# Side-chain swaps in a minibinder against Holliday junction resolvase

The target is Holliday junction resolvase from Thermotogales.

Target sequence: MGKYERRKGYRGEYNLVKKLKKMGLDARRVPLSGSAEGFKGDVIVEGMTGEVKVRRHSFKKLYEWLENRDLLFVKMDRKPYLVVMNLETFSKLLKGGEESE

Starting minibinder: SDDDDSSDSEERREMRKLFRKMLRMLYEKFKKKGGKKAKERFRRSGELLLEAFGGNSPEMQEDFEKLLREFQ

Co-folded model of the target and the binder:
Amino acid sequence: MGKYERRKGYRGEYNLVKKLKKMGLDARRVPLSGSAEGFKGDVIVEGMTGEVKVRRHSFKKLYEWLENRDLLFVKMDRKPYLVVMNLETFSKLLKGGEESE
Amino acid sequence: SDDDDSSDSEERREMRKLFRKMLRMLYEKFKKKGGKKAKERFRRSGELLLEAFGGNSPEMQEDFEKLLREFQ
């Protein structure tokens, strides 16, 4: 992990938490001491642990594939499916179909 | 992709498992949060989730309706 990617990850965590809170979700960053106590990931959102990755170019295909879709399913052979969604869909699901603001 | 391996039944089972897991997470969330409209919010979220998964799976519909009945 390079310095640039690490700094982007930290700022990405802060920005994500701020946005999630504005959308009405319970969100916080995992403190460094929490990691030592076995908490995983960079953030906790509605009781779920999350990892934050921010890249300039590497995720372009995810956005292309998600265009005009609610969900994107991705899979490697011999691995389970992953599901990818934009934050608006995520918020709607977590808020019981209500708009995010 | 174009290289579909004709493992449709396995992929269907994996999709149903993913749906069930997400549905259970929504169930637990709204149950724990509570409130006067908790069941209705779970119902709406479950309907959104079902539609996002294609909306045409009798098995997923049954999974959803079972949890909806279980919701007090």
């Amino acid at each position: 992990m390079g310095k640039y990617e690490r700094r982007k990850g930290y700022r990405g965590e802060y920005n994500l938490v701020k946005k999630l809170k504005k959308m009405g979700l319970d969100a916080r960053r995992v403190p460094l001491s929490g990691s030592a106590e076995g908490f995983k990931g960079d953030v906790i959102v509605e009781g779920m642990t999350g990892e934050v990755k921010v890249r300039r170019h590497s995720f372009k295909k995810l956005y292309e594939w998600l265009e005009n879709r609610d969900l994107l399913f991705v899979k490697m052979d011999r691995k389970p499916y992953l599901v990818v969604m934009n934050l608006e869909t995520f918020s709607k699901l977590l808020k019981g179909g209500e708009e995010s603001e | 992709s174009d290289d579909d391996d004709s493992s449709d039944s396995e992929e269907r089972r994996e999709m149903r498992k993913l749906f069930r897991k997400m549905l259970r997470m929504l169930y637990e969330k709204f149950k724990k949060k509570g409130g006067k409209k908790a069941k209705e919010r779970f119902r709406r979220s479950g309907e959104l989730l079902l539609e996002a998964f294609g909306g045409n799976s009798p098995e997923m519909q049954e999974d959803f309706e079972k949890l909806l009945r279980e919701f007090q």

Every structure and every change in binding described here is predicted, not measured.

## Trial 1

In the binder's second helix, R41 contacts target G96 and forms a salt bridge with E98, while L48 grazes target K92, L93 and G97. Is R41→E/L48→R predicted to enhance, reduce or preserve affinity?

Reduce it, so the starting design remains the incumbent, the best so far. No reliable binding pose emerges. Charge repulsion could come from either swap, with E41 near target E98 and R48 near target K92.

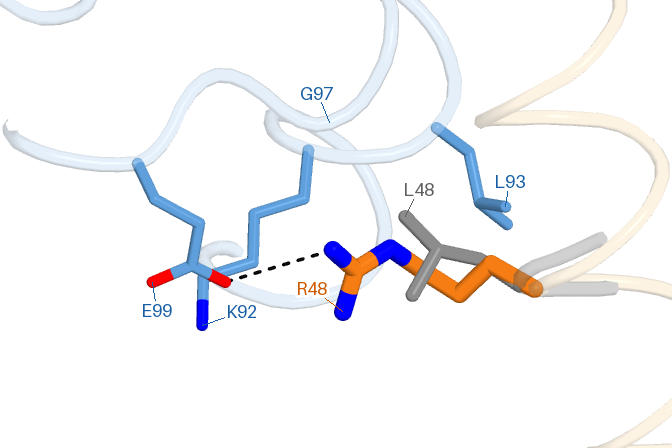
L48→R near target K92, L93 and G97, with the old side chain gray, the new one orange and target residues blue. These views use one predicted model apiece and draw its polar contacts as dashes; the discussion ignores those that don't recur across predictions.

## Trial 2

Binder E14, in the first helix, rests on target Y81, and R44, in the second, skims target G96 and G97. Is E14→Q/R44→T predicted to outperform the incumbent at binding?

No, they perform alike, and the incumbent stays. Q14 keeps the Y81 contact, and T44 meets target G96 as binder R41 loses it. Neither original charge appears essential.

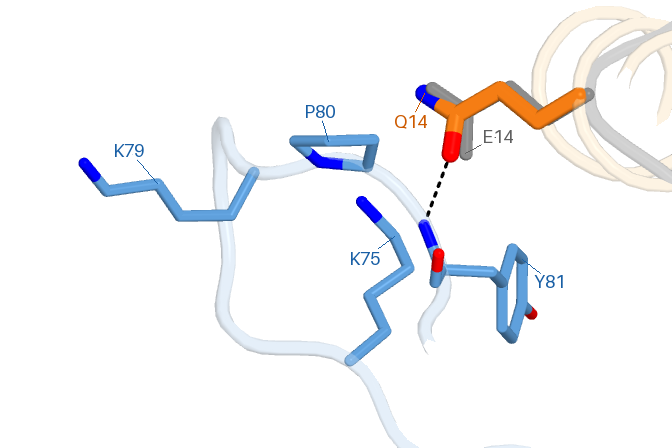
E14→Q beside target K75 and Y81.

## Trial 3

Binder L48 lightly touches target K92, L93 and G97, and A52, a helical turn away, sits against target L71. Is L48→E/A52→G predicted to bind more strongly or weakly than the incumbent?

More weakly, with no dependable pose, and both swaps are dropped. Each removes nonpolar surface, and glycine tends to loosen helices, so either could be responsible.

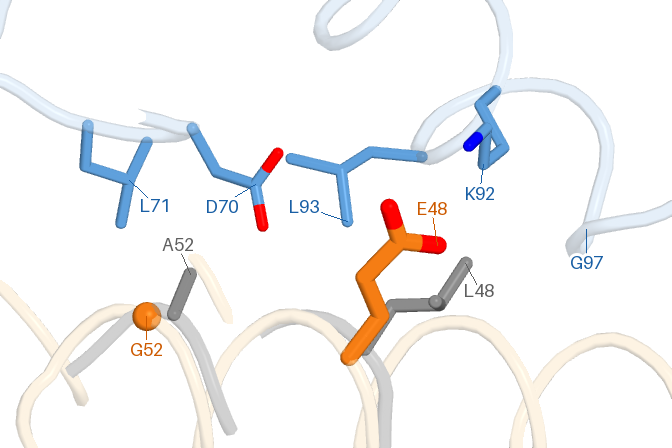
L48→E/A52→G near target L71, K92 and L93.

## Trial 4

Along the binder's first helix, E14 touches target Y81, and L18 lies on the target's strand residues F73 and V83. In predicted binding, is E14→D/L18→Y an improvement or a regression?

A large regression, leaving the pose uncertain and the incumbent in place. Tyrosine may be too bulky and polar for this hydrophobic patch, though the shorter aspartate could also reach Y81 poorly.

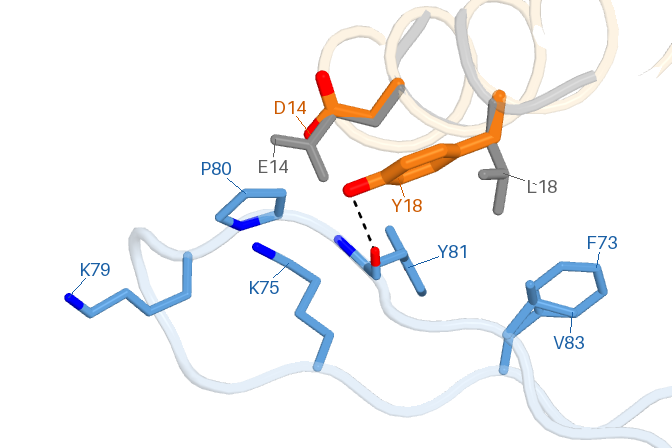
E14→D/L18→Y by target F73, Y81 and V83.

## Trial 5

Binder M22 contacts target V83, and F30, further along the first helix, covers target L94, K95 and G96. How would you categorise the predicted effect of M22→F/F30→D on affinity?

Strongly affinity-reducing, so it is discarded. The variant has no convincing pose. Aspartate replaces a broad nonpolar surface with a charge, and a rigid ring may not fit where methionine could bend, but their effects cannot be separated.

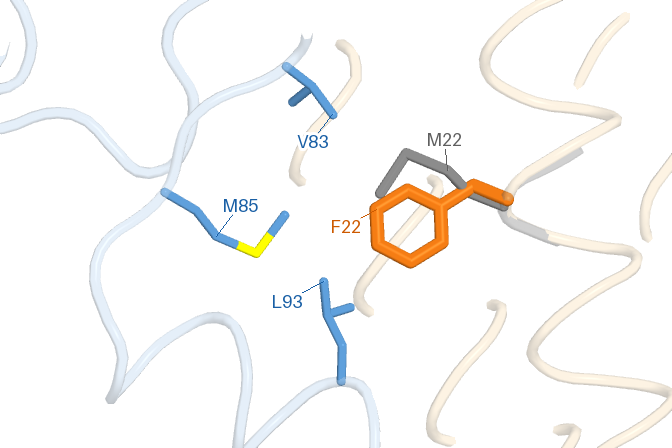
M22→F near target V83, M85 and L93.

## Trial 6

Binder M15, in the first helix, nestles against target F73 and Y81. Should M15→W outperform the incumbent in predicted binding?

No, it underperforms and is set aside. Its placement on the target is uncertain. Since tryptophan is also hydrophobic, size or shape is the likelier problem beside these aromatic rings.

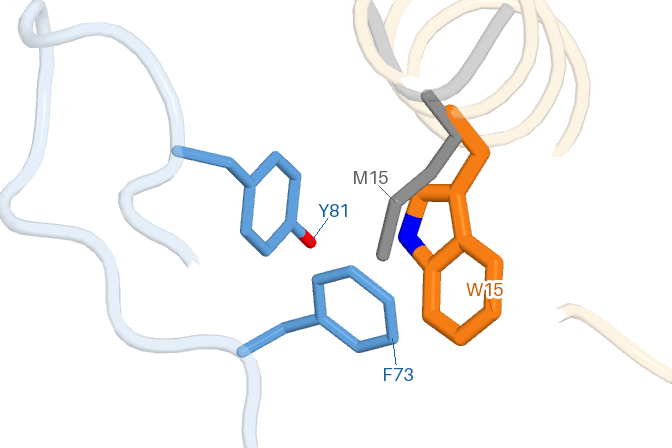
M15→W beside target F73 and Y81.

## Trial 7

Binder M22 rests on target V83, while K29, in the same helix, contacts target L94 and forms a salt bridge with E46. Is M22→R/K29→Q expected to be a stronger or weaker binder than the incumbent?

Much weaker, without a trustworthy pose, so the incumbent holds. Arginine brings charge to a nonpolar patch, a plausible cost, although glutamine also gives up the salt bridge.

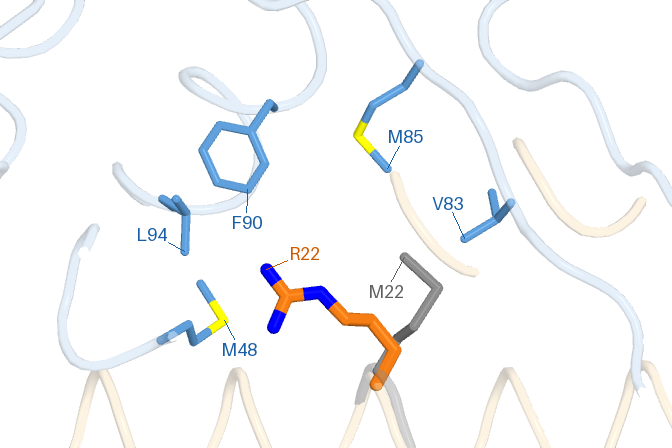
M22→R, laid onto the earlier design's pose, near target M48, V83 and L94.

## Trial 8

The methyl group of binder A52 touches L71 in a target loop. Is A52→S a predicted improvement or regression in binding?

Neither; it performs on par and is not kept. S52 retains the L71 contact and hydrogen-bonds to target D70, while binder L48 settles against target L93. The new bond may merely repay the cost of taking a hydroxyl out of water.

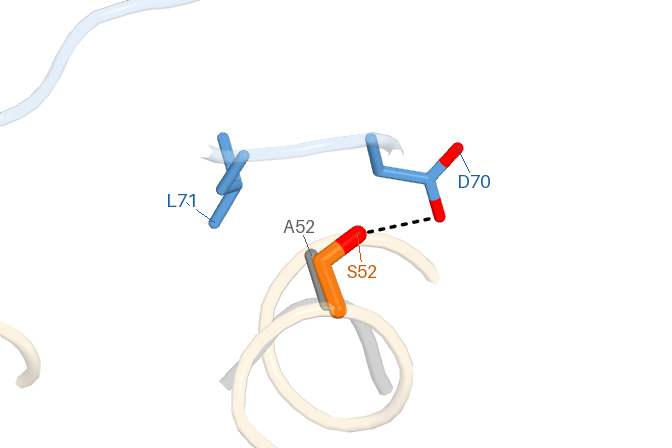
A52→S beside target D70 and L71.

## Trial 9

Binder D4 lies in a loop with no lasting target contact, while K29 touches target L94 and pairs with the charge of E46. Is D4→E/K29→H predicted to enhance, reduce or preserve affinity?

Enhance it greatly, and this variant becomes the incumbent. H29 still contacts both target residues but trades the salt bridge for a hydrogen bond to the L94 backbone. A compact ring may hold that bond more steadily than a flexible lysine holds its partner. E4 makes no lasting contact, so histidine is the likelier cause, though it is not tested alone.

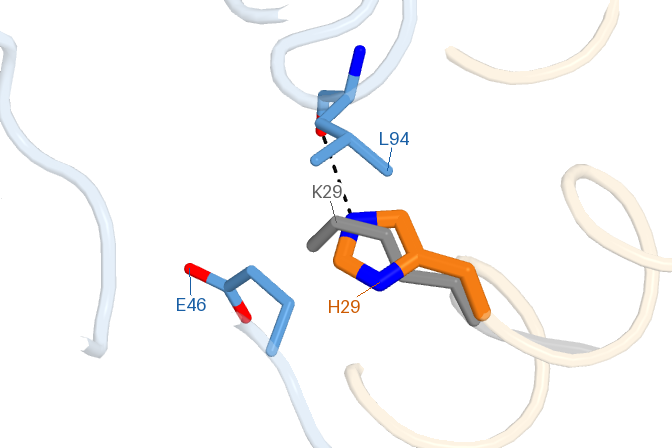
K29→H beside target E46 and L94.

## Trial 10

Binder M15 contacts target F73 and Y81. S45, in the second helix, touches target L93 and hydrogen-bonds to the backbones of L93 and G96. Is M15→V/S45→T expected to outperform the incumbent at binding?

No, it underperforms by a wide margin and is dropped. No clear pose is found. Valine may fall short of the aromatic rings, or threonine's extra methyl may crowd the target backbone; both also suit helices less well.

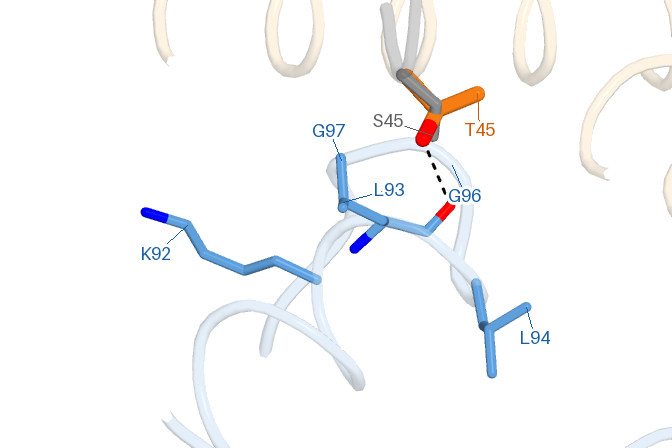
S45→T near target L93 and G96.

## Trial 11

In the binder's second helix, E47 has no persistent target contact, and L48 now leans on target K92. Is E47→R/L48→F predicted to be a stronger or weaker binder than the incumbent?

Stronger, and both swaps are carried forward. F48 spreads across target D70, T89, K92 and L93, although binder R41 loses its salt bridge to target E98. The ring probably fills space that leucine left open. R47 makes no steady contact, but its contribution cannot be excluded.

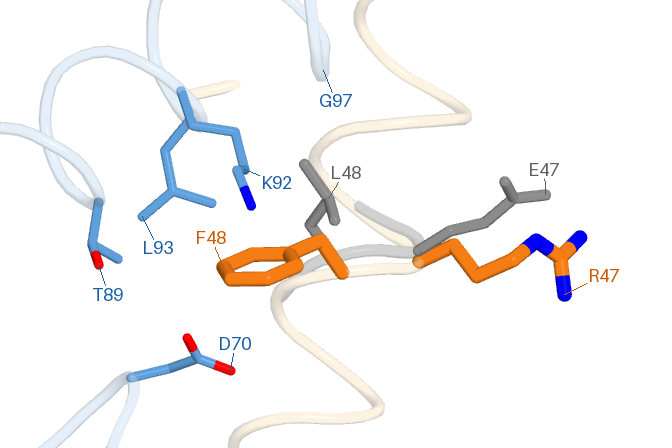
E47→R/L48→F near target D70, T89, K92 and L93.

## Trial 12

Binder L49, also in the second helix, presses on target L93. In computed binding, is L49→F an improvement or a regression?

A regression, so leucine stays. F49 reaches target L71 as well as L93, and binder A52 meets target D70. However, binder R44 loses its contact with target G96, and S45 its hydrogen bond to that backbone. The larger ring may nudge the helix out of position.

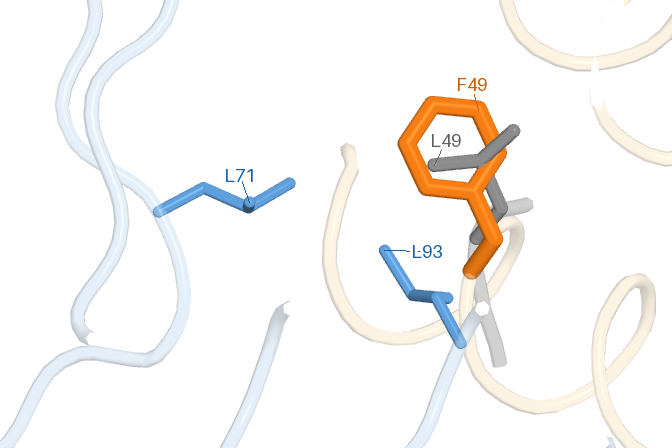
L49→F beside target L71 and L93.

## Trial 13

Binder R41 and R44 both lie against G96, in the loop following the target's last helix. How would you categorise the predicted effect of R41→N/R44→I on affinity?

Affinity-neutral, and the incumbent remains. N41 hydrogen-bonds to the backbone of target G97, I44 contacts G96 and G97, and binder K33 loses its salt bridge with target E46. This edge of the interface seems to accept varied chemistry.

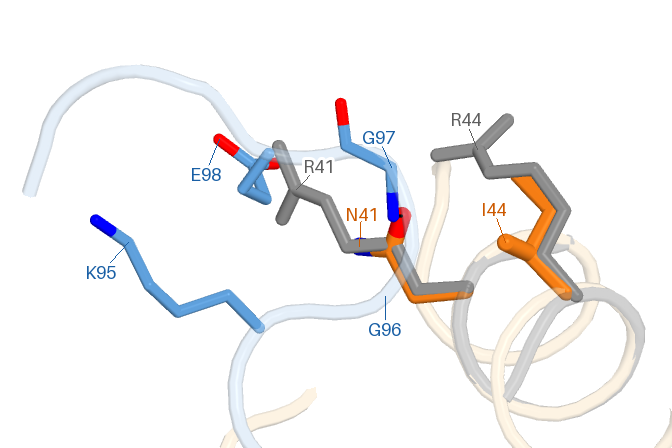
R41→N/R44→I near target G96, G97 and E98.

## Trial 14

Binder L49 makes a hydrophobic contact with target L93. Is L49→N predicted to outperform the incumbent at binding?

No, it falls far behind and is discarded. N49 scarcely reaches L93, and a polar amide is a poor partner for leucine. Taken with the phenylalanine result, this suggests that position 49 needs both nonpolar character and the right size.

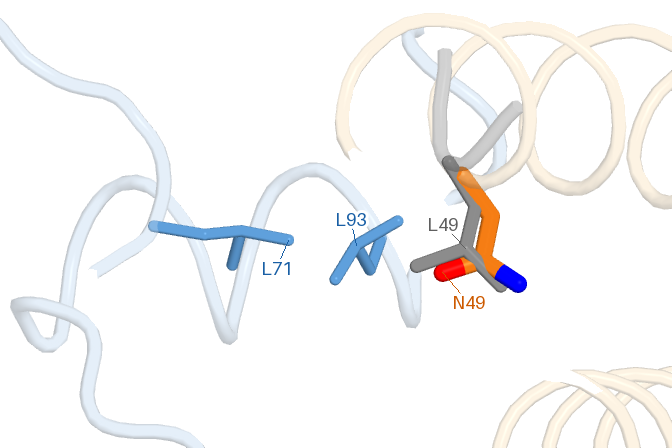
L49→N beside target L71 and L93.

## Trial 15

Binder M25, in the first helix, meets target M48, while S45 sits against target L93 and hydrogen-bonds to the backbones of L93 and G96. Is M25→F/S45→F expected to bind more strongly or weakly than the incumbent?

Far more weakly, with no credible pose, so neither swap is kept. F45 cannot make serine's side-chain hydrogen bonds and probably lacks room, although F25 may also fit badly.

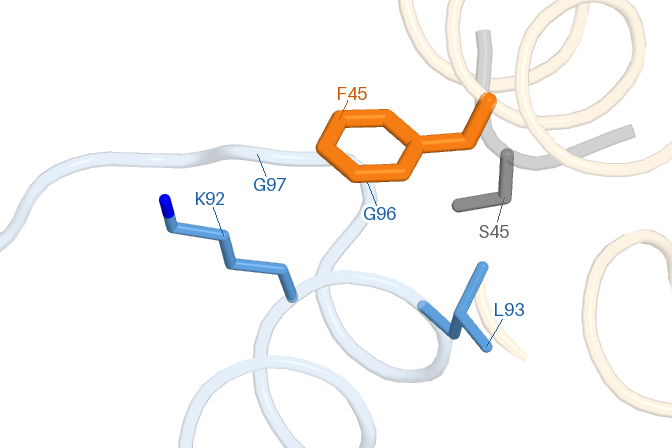
S45→F near target K92, L93 and G96.

## Trial 16

Binder F53, in the second helix, lies against target L71 and F73. Is F53→Q a predicted improvement or regression in binding?

An improvement, making it the new incumbent. Q53 keeps the F73 contact but leaves L71. In the binder's first helix, E10 gains a salt bridge with target K75 and a hydrogen bond to the R78 backbone, while E11 moves from target Y81 to K75. The local contacts do not explain the gain; removing the ring may let the binder settle differently.

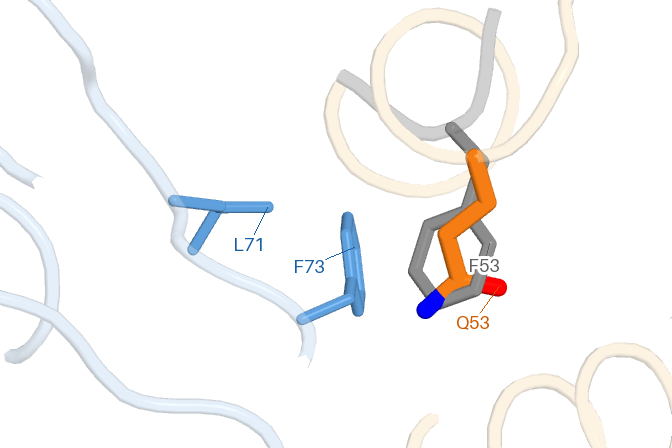
F53→Q beside target L71 and F73.

## Trial 17

Binder K33, in the first helix, forms a salt bridge with target E46. Is K33→L predicted to enhance, reduce or preserve affinity?

Roughly preserve it, so the incumbent stands. L33 only brushes target L94, and binder R44 gains a salt bridge with target E98. The original bridge may be worth little, or the new one may compensate.

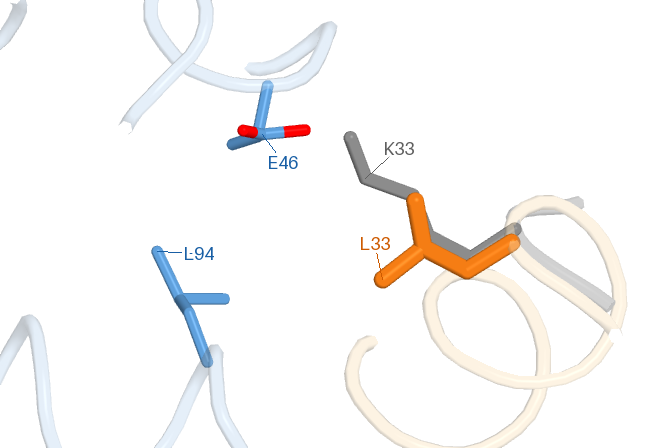
K33→L near target E46 and L94.

## The resulting design

The best design carries D4→E/K29→H/E47→R/L48→F/F53→Q. It is predicted to bind far better than the start, with a confidently modelled interface.

Final sequence: SDDEDSSDSEERREMRKLFRKMLRMLYEHFKKKGGKKAKERFRRSGRFLLEAQGGNSPEMQEDFEKLLREFQ

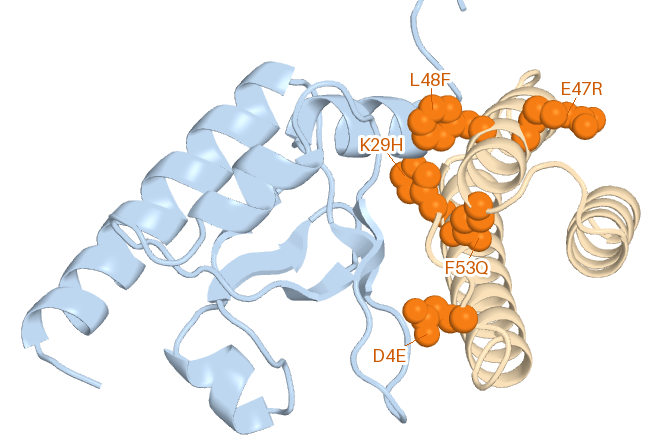
The final complex, with the target pale blue, the binder pale orange and side chains that differ from the start as orange spheres.

## What this target wants

The predictions favor a closely fitted hydrophobic core. Binder M15, L18, M22 and M25 cover target F73, Y81, V83 and M48, while binder L26, F30 and L49 meet target L93 and L94. Medium-sized nonpolar side chains look best at 15 and 49, where single swaps to larger rings lower predicted binding.

Around this core, the predictions favor histidine at binder position 29 bonding to the target's L94 backbone, a small serine at 45 bonding to the L93 backbone, and phenylalanine at 48, though the evidence for each comes from paired swaps. Position 52 accepts alanine or serine. Glutamine beats phenylalanine at 53, accompanied by new contacts between binder E10 and target K75 and R78. Binder positions 14, 33, 41 and 44 tolerate some change.

The predictions argue against crowding the core, making position 49 polar or, less certainly, placing charge at 22, 30 or 48. An added contact alone does not ensure better predicted binding.